# Reading an antibody interface on a clostridial sporulation protein

The target, a sporulation protein from Clostridia or possibly one domain of it: MRLYDEILKKLGGGESELAAGARYTVLPGRGGYFQGVKTVSEFSPERVILCFRRAVLEIEGCNFTVEKYCDGDLELSGKILCIKLSEG

The starting antibody Fv: VH: QVQLVQSGAEVVKPGASVKVSCKASGYTSQYVYIHWVRQAPGQGLEWIGSIFVVQRTTNYAQKFQGRATLTVDTSISTAYMELSRLRSDDTAVYYCTRIEYGKYSTEQVWGKGTTVTVSS VL: DIVMTQTPLSLSVTPGQPASISCKSSQSLVLGPGYTYLSWYLQKPGQSPQSLIYKVSNRHSGVPDRFSGSGSGTDFTLKISRVEAEDVGVYYCGQDLEGRMTFGSGTKVEIK

Backbone model:
């Protein structure tokens, strides 16, 4: 088990999950998908702030637009440069 | 600079509904919140609700849940607030305010208000 | 909803003297990345509200630098370094956390 866990950490993919019931996938240069979004607290072409059940993401980049937002699933188009996670 | 133009004053009877409009003129983004706030004569500011325009997701103050309905028509840059089952204590000036959160600054503008008088 | 408590309810100020208005929220106005959603508004007699300060301490465009905001978490202050006749009106604190909004009861500022 511990060896398997260590291998999975080294093989970490392009998908990451937030402990507070949030999941997101970043496609470099194209945008991302964010699941479990409770609120879009801020949105601009350069910064998006998403609230989840127990976490907040600050997403920085350029040319952000909303492709889809339905039932807590947000599809963000644009170039993502930085994602900052805050728990609480 | 964005300006908000609100519809004219309304006199309505108890039990009726009223729909107030708020049109944005000038450059406008859909990545904004439109908030509705009212002020009864001689009273402070009371929040009714908000709409995040691009997704039409709404929030309502508990007091107005089930009576207030917020909508937008993005083709004409206009937000609407409808309040149903009006009572005399709904007499107030109704304001819209538009908040646009940017990376370096927040922009906020207020409409001039729409007087709604509920009278028998 | 978040309750906003303002003190004092009214304030009578000699022209050119400072004024200070306190605002307390029933819960933290801080969102995870450290942004605090506390704003100040002025409603001059017979006018709609106008925005003065956003995110605690940032002046909106055109707001004179004699207005300053400070505070953190749940305790906030608006200061006017030198009150002028045009500053008369009712000042409101308000929060806009997560697409919701609540206001303090207001502080009426008058010149004596």
């Amino acid at each position: 088990m511990r060896l398997y866990d260590e291998i999975l950490k080294k093989l970490g993919g392009g998908e990451s999950e937030l402990a507070a019931g949030a999941r997101y996938t970043v496609l470099p240069g194209r945008g991302g998908y964010f699941q479990g979004v409770k609120t879009v607290s801020e949105f601009s072409p350069e910064r998006v702030i998403l609230c989840f059940r127990r976490a907040v993401l600050e997403i920085e980049g350029c040319n952000f637009t909303v492709e889809k937002y339905c039932d807590g699933d947000l599809e963000l188009s644009g170039k993502i440069l930085c994602i900052k996670l805050s728990e609480g | 600079q964005v300006q908000l133009v609100q519809s004219g004053a309304e006199v309505v009877k108890p039990g009726a509904s009223v729909k107030v409009s708020c049109k944005a003129s000038g450059y406008t983004s859909q990545y904004v919140y439109i908030h509705w706030v009212r002020q009864a004569p001689g009273q402070g500011l009371e929040w009714i609700g908000s709409i995040f325009v691009v997704q039409r997701t709404t929030n309502y103050a508990q007091k107005f849940q089930g009576r207030a309905t917020l909508t937008v028509d993005t083709s004409i840059s206009t937000a609407y607030m409808e309040l149903s089952r009006l009572r005399s204590d709904d007499t107030a000036v109704y304001y819209c305010t538009r908040i646009e959160y940017g990376k370096y600054s927040t922009e906020q503008v207020w409409g001039k208000g729409t007087t709604v008088t509920v009278s028998s | 909803d978040i309750v906003m408590t303002q003190t004092p309810l009214s304030l009578s100020v000699t022209p050119g003297q400072p004024a200070s208005i306190s605002c307390k929220s029933s819960q933290s106005l801080v969102l995870g990345p450290g942004y605090t959603y506390l704003s100040w508004y002025l409603q001059k007699p017979g006018q709609s509200p106008q925005s003065l300060i956003y995110k605690v301490s940032n002046r909106h465009s055109g707001v004179p630098d004699r207005f300053s905001g400070s505070g953190s978490g749940t305790d906030f202050t608006l200061k006017i370094s030198r009150v002028e006749a045009e500053d008369v009106g009712v000042y409101y604190c308000g929060q806009d956390l997560e697409g919701r909004m609540t206001f303090g009861s207001g502080t009426k500022v008058e010149i004596k």

The site lies mostly on the target's β-strands. The heavy chain covers a largely nonpolar patch of Val40, Phe43, Val66 and Tyr69, while the light chain reaches Ile49, Cys51, Val56 and Glu58. Both meet Glu42 and Arg47. Antibody residues carry H: or L: for heavy or light, and unprefixed residues belong to the target. Numbering is sequential along each chain.

The structures here are computed, and each verdict reflects a prediction about the interface, with no measured affinity behind it. Every candidate is compared with its parent, the best design up to that point.

## The central strand and its flanks

The first candidate combines H:tyrosine 33 to tryptophan with H:tyrosine 101 to phenylalanine. In the parent, H:Tyr33 hydrogen-bonds to the Val40 backbone and H:Tyr101 rests against Glu42. Predicted affinity is much lower, and no reliable binding geometry emerges. Losing the hydroxyl that reaches Val40 may matter, but the two mutations cannot be separated.

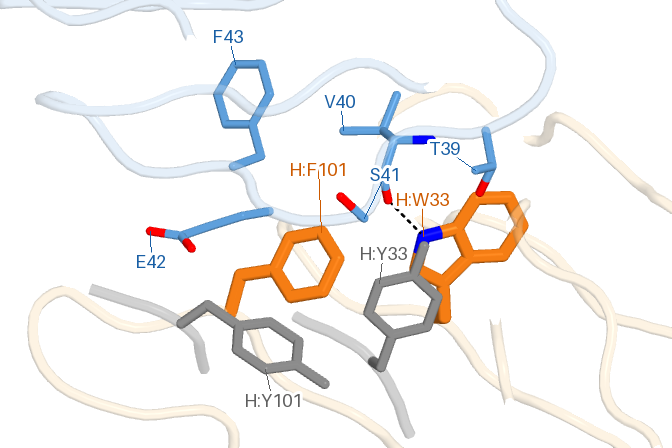
H:tyrosine 33 to tryptophan and H:tyrosine 101 to phenylalanine near Val40 and Glu42, with old side chains gray, new ones orange and target residues blue. Throughout, dashed lines are the polar contacts of just the one model drawn; only those that persist from model to model count as bonds in the text.

H:glutamine 55 to arginine replaces a side chain lying against Val66 and Tyr69. The candidate ranks lower. The antibody adopts a different pose, with the arginine forming salt bridges to Asp71 and Asp73 and a hydrogen bond to the Asp71 backbone. A charge probably suits the original nonpolar patch poorly, and the new ion pairs do not appear to compensate.

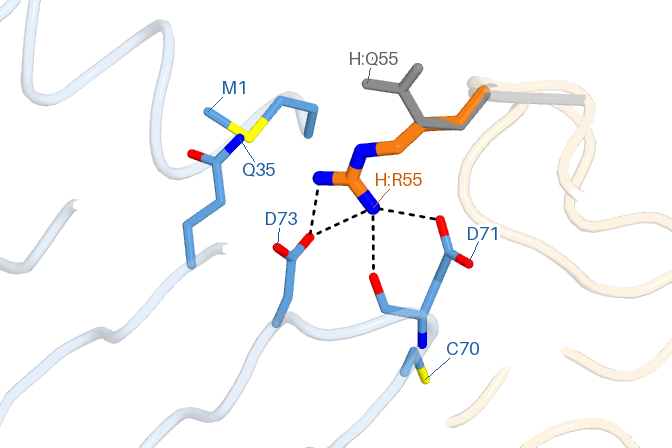
H:glutamine 55 to arginine near Asp71 and Asp73, with the parent laid onto the new pose.

Next, L:leucine 31 to methionine accompanies L:tyrosine 35 to serine. The leucine touches Cys51 and Val56, while the tyrosine lies across Arg47, Ile49 and Glu58 and hydrogen-bonds to both charged residues. Computed binding goes down sharply, leaving no trustworthy pose. Serine is probably too small to cover Ile49, although the more flexible methionine could also contribute.

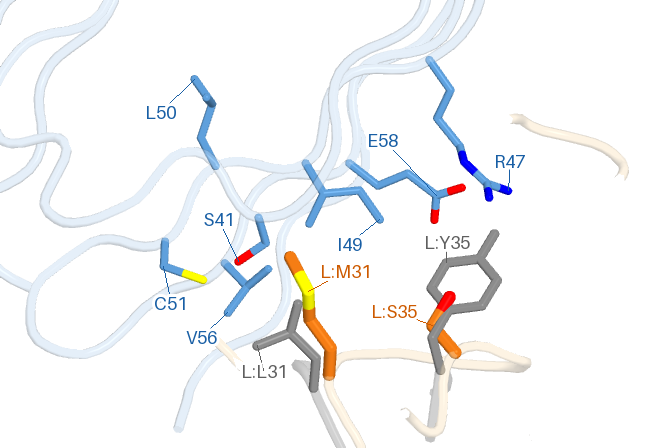
L:leucine 31 to methionine and L:tyrosine 35 to serine, laid onto the parent's pose near Arg47, Ile49, Cys51 and Val56.

Another candidate pairs H:tyrosine 33 to glutamate with H:tyrosine 101 to serine, again changing the residues that meet the Val40 backbone and Glu42. The predicted effect is strongly negative, and the antibody's placement is uncertain. Removing two rings while putting an acid near Glu42 plausibly costs both packing and charge compatibility.

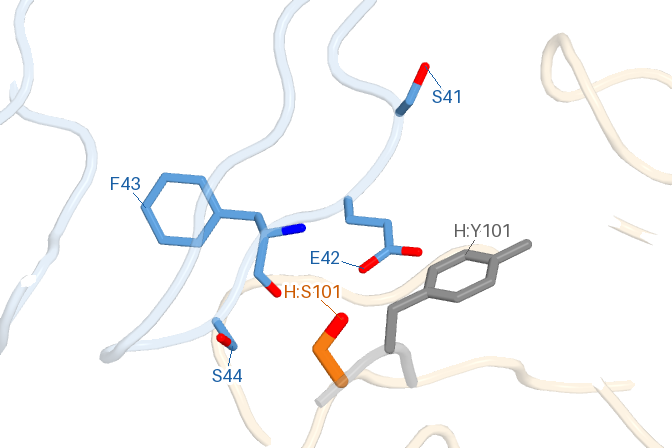
H:tyrosine 101 to serine, laid onto the parent's pose beside Glu42 and Phe43.

H:tyrosine 31 to phenylalanine removes the hydroxyl from a residue that contacts Phe43 and Val66 and hydrogen-bonds to the Val66 backbone. Predicted affinity is lower. The ring now touches Phe43 and Thr65, the hydrogen bond is gone, and H:Lys103 gains a salt bridge to Glu60. The hydroxyl may help seat an aromatic ring here, which need not mean every side chain requires one.

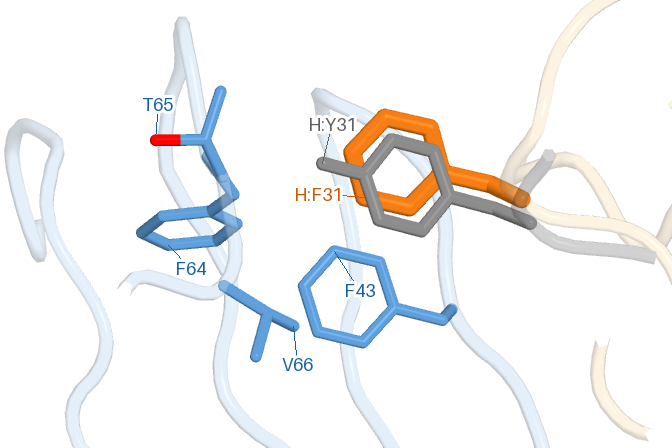
H:tyrosine 31 to phenylalanine beside Phe43, Thr65 and Val66.

## Ser41 and the surrounding antibody loops

H:valine 54 to isoleucine and L:glycine 99 to asparagine alter two residues with no consistent target contact. This candidate ranks higher and becomes the parent, carrying both mutations forward. L:Asn99 hydrogen-bonds to the Ser41 backbone, while H:Ile54 still has no lasting contact.

Elsewhere, H:Tyr33 and L:Tyr35 gain packing against Glu42, and L:Glu98 hydrogen-bonds to Thr39. H:Tyr31 loses its packing with Val66, H:Lys103 its packing with Arg47, and L:Gly32 its backbone bond to Ser86. An amide is a natural partner for exposed strand backbone, making the asparagine a plausible contributor, but neither mutation is tested alone.

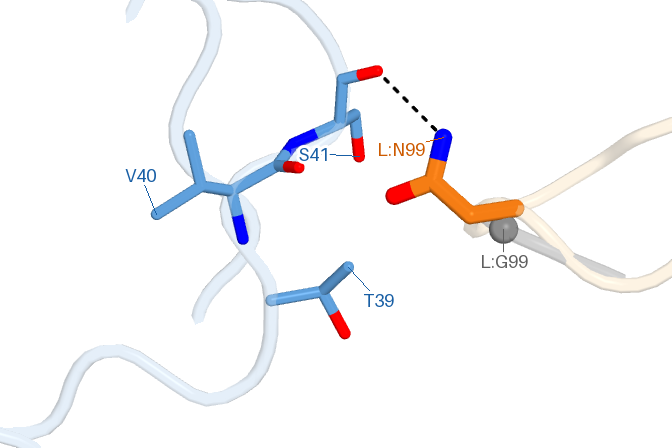
L:glycine 99 to asparagine beside Thr39, Val40 and Ser41.

H:tyrosine 31 to isoleucine comes with L:tyrosine 35 to leucine. In this parent, H:Tyr31 touches Phe43 and Pro45 and bonds to the Phe64 backbone. L:Tyr35 contacts Glu42, Arg47, Ile49 and Glu58, with its hydrogen bonds intact. Computed binding is essentially unchanged, and the parent stays. Isoleucine keeps Phe43 and Pro45, while leucine keeps only Ile49. Both tyrosines' hydrogen bonds vanish, as does the H:Gly102 backbone bond to Arg47. The retained nonpolar packing may be enough in this combination.

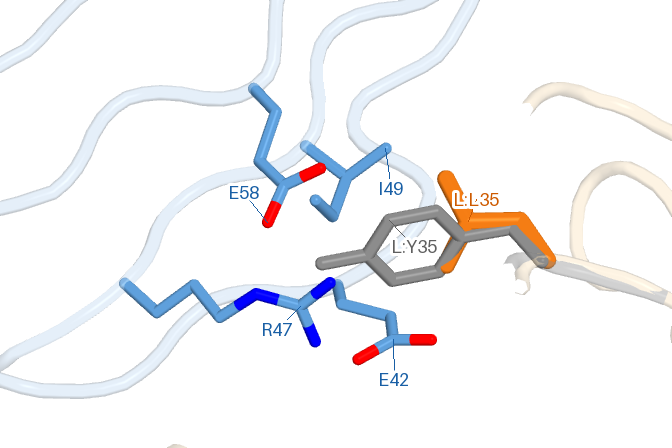
L:tyrosine 35 to leucine among Glu42, Arg47, Ile49 and Glu58.

H:tyrosine 104 to valine changes a CDR-H3 residue that makes no persistent contact with the target. The candidate ranks far lower and has no dependable pose. Direct contacts do not explain this, though the ring may support the loop's shape or its packing within the antibody.

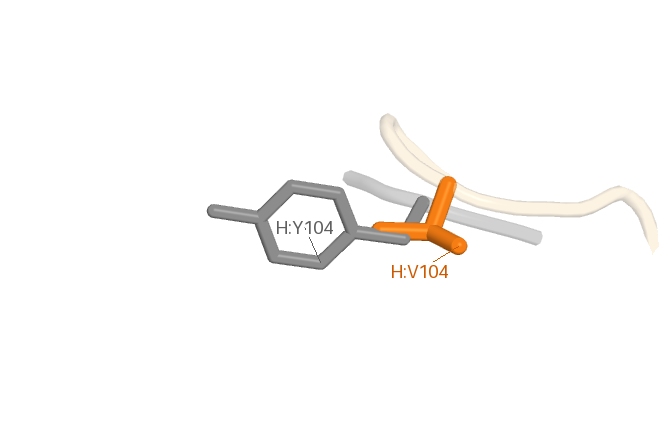
H:tyrosine 104 to valine, with no target residue close enough to draw.

H:tyrosine 33 to threonine shortens the side chain that bonds to the Val40 backbone and now also leans on Glu42. Computed binding goes down. Threonine has no stable target contact, L:Asn99 shifts its backbone bond from Ser41 to Val40, L:Glu98 loses Thr39, and H:Tyr31 picks up Ser44. A hydroxyl alone seems insufficient without the ring that carries it to the strand.

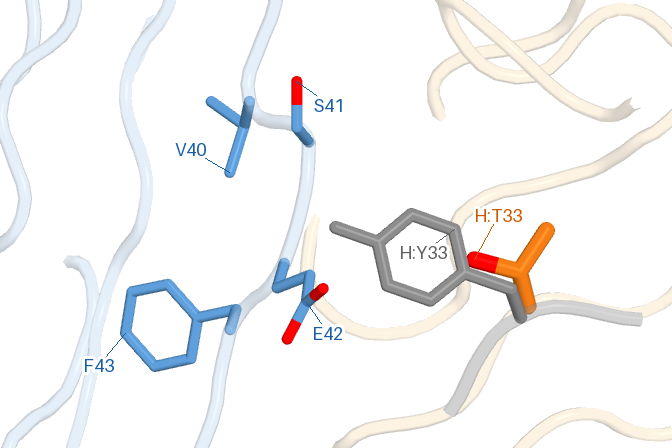
H:tyrosine 33 to threonine near Val40, Ser41 and Glu42.

## The Val66–Tyr69 patch and Glu42

H:glutamine 55 to leucine swaps the amide beside Val66 and Tyr69 for a hydrocarbon. Predicted affinity is higher, and the mutation joins the parent. Leucine keeps both neighbors, H:Thr57 gains contact with Tyr69, and H:Tyr31 gains Thr65, while L:Tyr35 leaves Glu42. Leucine probably covers this patch without the cost of stripping water from a polar group.

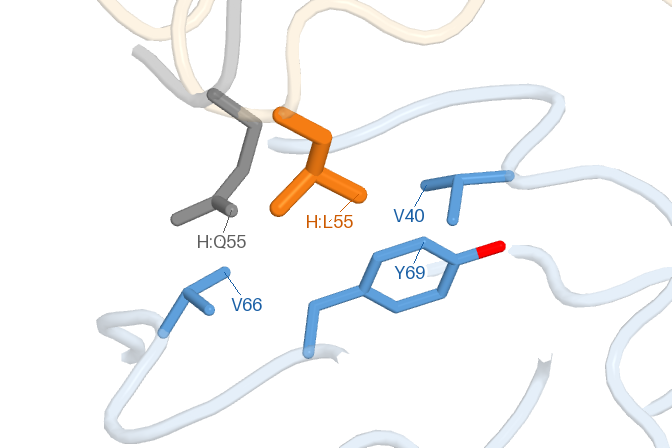
H:glutamine 55 to leucine beside Val40, Val66 and Tyr69.

The next candidate combines H:tyrosine 31 to phenylalanine with H:leucine 55 to valine. The tyrosine now touches Phe43, Thr65 and Val66 and bonds to the Val66 backbone, while the leucine covers Val66 and Tyr69. The predicted effect is large and negative, with no convincing pose. Weakening two holds around Val66 could explain it, but valine's own share is unknown.

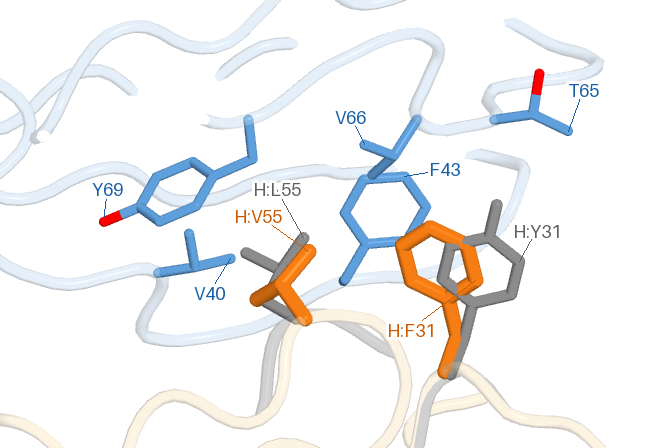
H:tyrosine 31 to phenylalanine and H:leucine 55 to valine, laid onto the parent's pose near Phe43, Val66 and Tyr69.

L:tyrosine 37 to glutamate replaces a residue that both rests on Glu42 and hydrogen-bonds to it. Predicted affinity is far lower. The new carboxylate sits close to that of Glu42, and L:Leu31 trades Cys51 for Ile49. Exchanging a hydrogen-bond donor for a repelling charge is the likely cause.

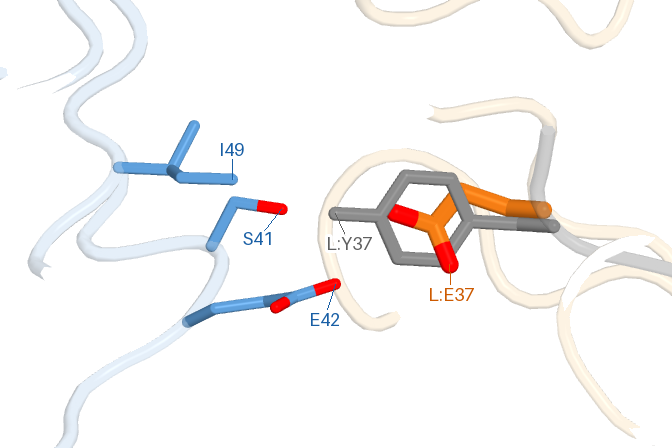
L:tyrosine 37 to glutamate near Ser41, Glu42 and Ile49.

With H:leucine 55 to phenylalanine, the side chain against Val66 and Tyr69 becomes aromatic. This candidate ranks lower. The ring keeps both contacts and adds Lys68, so lost contacts are not the explanation. Leucine's size and shape may simply fit better.

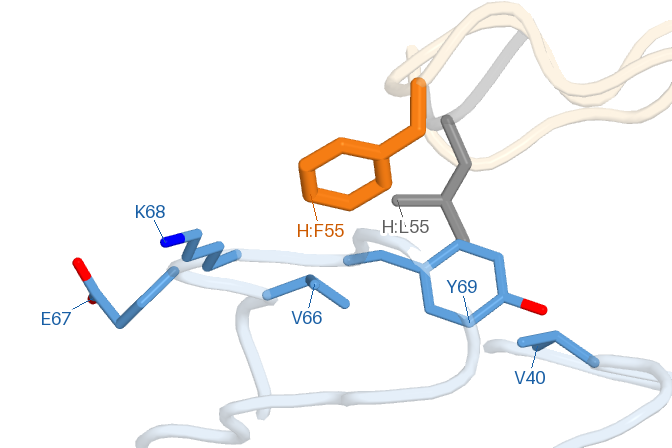
H:leucine 55 to phenylalanine beside Val66, Lys68 and Tyr69.

## CDR-L1 over Ile49, Cys51 and Val56

L:leucine 31 to tryptophan enlarges the residue touching Cys51 and Val56. Computed binding goes down steeply. Tryptophan touches the same residues, so the contacts offer no clear reason, though its bulk may strain the loop.

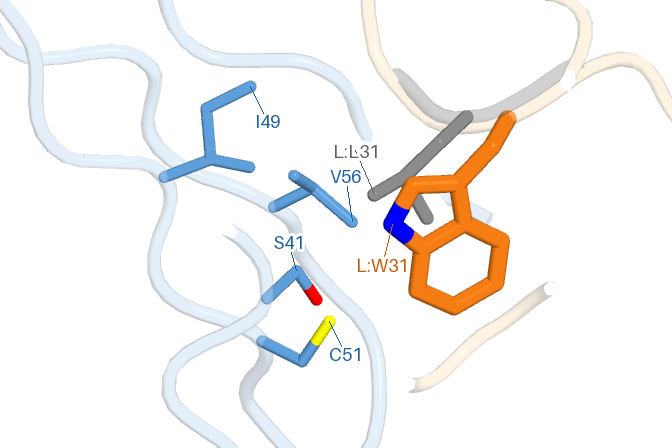
L:leucine 31 to tryptophan near Ile49, Cys51 and Val56.

L:tyrosine 35 to leucine now appears alone, replacing the ring that spans Arg47, Ile49 and Glu58 and hydrogen-bonds to the charged pair. Predicted affinity stays about level, and the parent is retained. Only the Ile49 contact survives, suggesting that those hydrogen bonds add little net benefit, perhaps because water serves these charged groups as well.

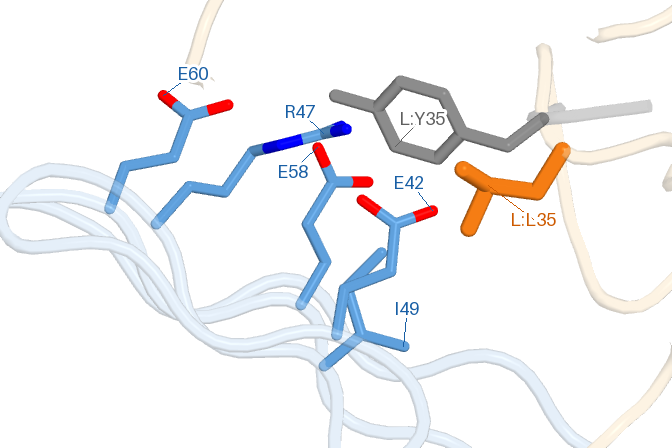
L:tyrosine 35 to leucine beside Arg47, Ile49 and Glu58.

L:tyrosine 35 to tryptophan starts from the same contacts with Arg47, Ile49 and Glu58. Here the predicted effect is negative. Tryptophan also retains only Ile49. Since leucine gives up the same interactions without an evident penalty, the larger ring's fit is a likelier cause than the missing bonds.

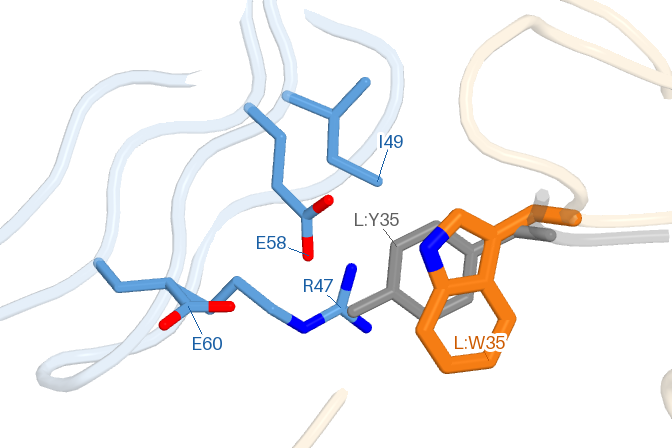
L:tyrosine 35 to tryptophan near Arg47, Ile49, Glu58 and Glu60.

## The whole interface

The best design carries H:valine 54 to isoleucine, H:glutamine 55 to leucine and L:glycine 99 to asparagine. It ranks far higher than the start, and its interface is predicted with confidence.

Its sequence: VH: QVQLVQSGAEVVKPGASVKVSCKASGYTSQYVYIHWVRQAPGQGLEWIGSIFVILRTTNYAQKFQGRATLTVDTSISTAYMELSRLRSDDTAVYYCTRIEYGKYSTEQVWGKGTTVTVSS VL: DIVMTQTPLSLSVTPGQPASISCKSSQSLVLGPGYTYLSWYLQKPGQSPQSLIYKVSNRHSGVPDRFSGSGSGTDFTLKISRVEAEDVGVYYCGQDLENRMTFGSGTKVEIK

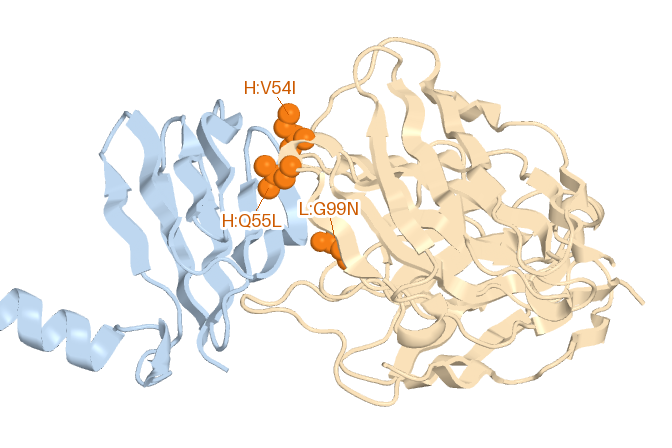
The final complex, with the target pale blue, the antibody pale orange and side chains that differ from the start as orange spheres.

The predictions favor medium-sized nonpolar side chains on both flanks: H:Leu55 against Val66 and Tyr69, and L:Leu31 against Cys51 and Val56. Over Ile49, L:Tyr35 and a leucine fare about equally. Near Phe43, H:Tyr31 is preferred to phenylalanine, with isoleucine tolerated in one paired candidate.

Along the central strand, they favor H:Tyr33 reaching the Val40 backbone and L:Tyr37 bonding to Glu42. L:Asn99 at Ser41 is supported only together with H:Ile54. H:Phe52 on Val40 and Phe43, H:Tyr101 on Glu42, and the salt bridges from L:Lys55 to Glu42 and L:Glu98 to Lys38 also form part of the modelled interface, though none is tested alone.

The predictions argue against an acid beside Glu42, arginine at the Val66 patch, bulkier rings on either flank, and shrinking H:Tyr33 or H:Tyr104, even though the latter has no steady hold on the target.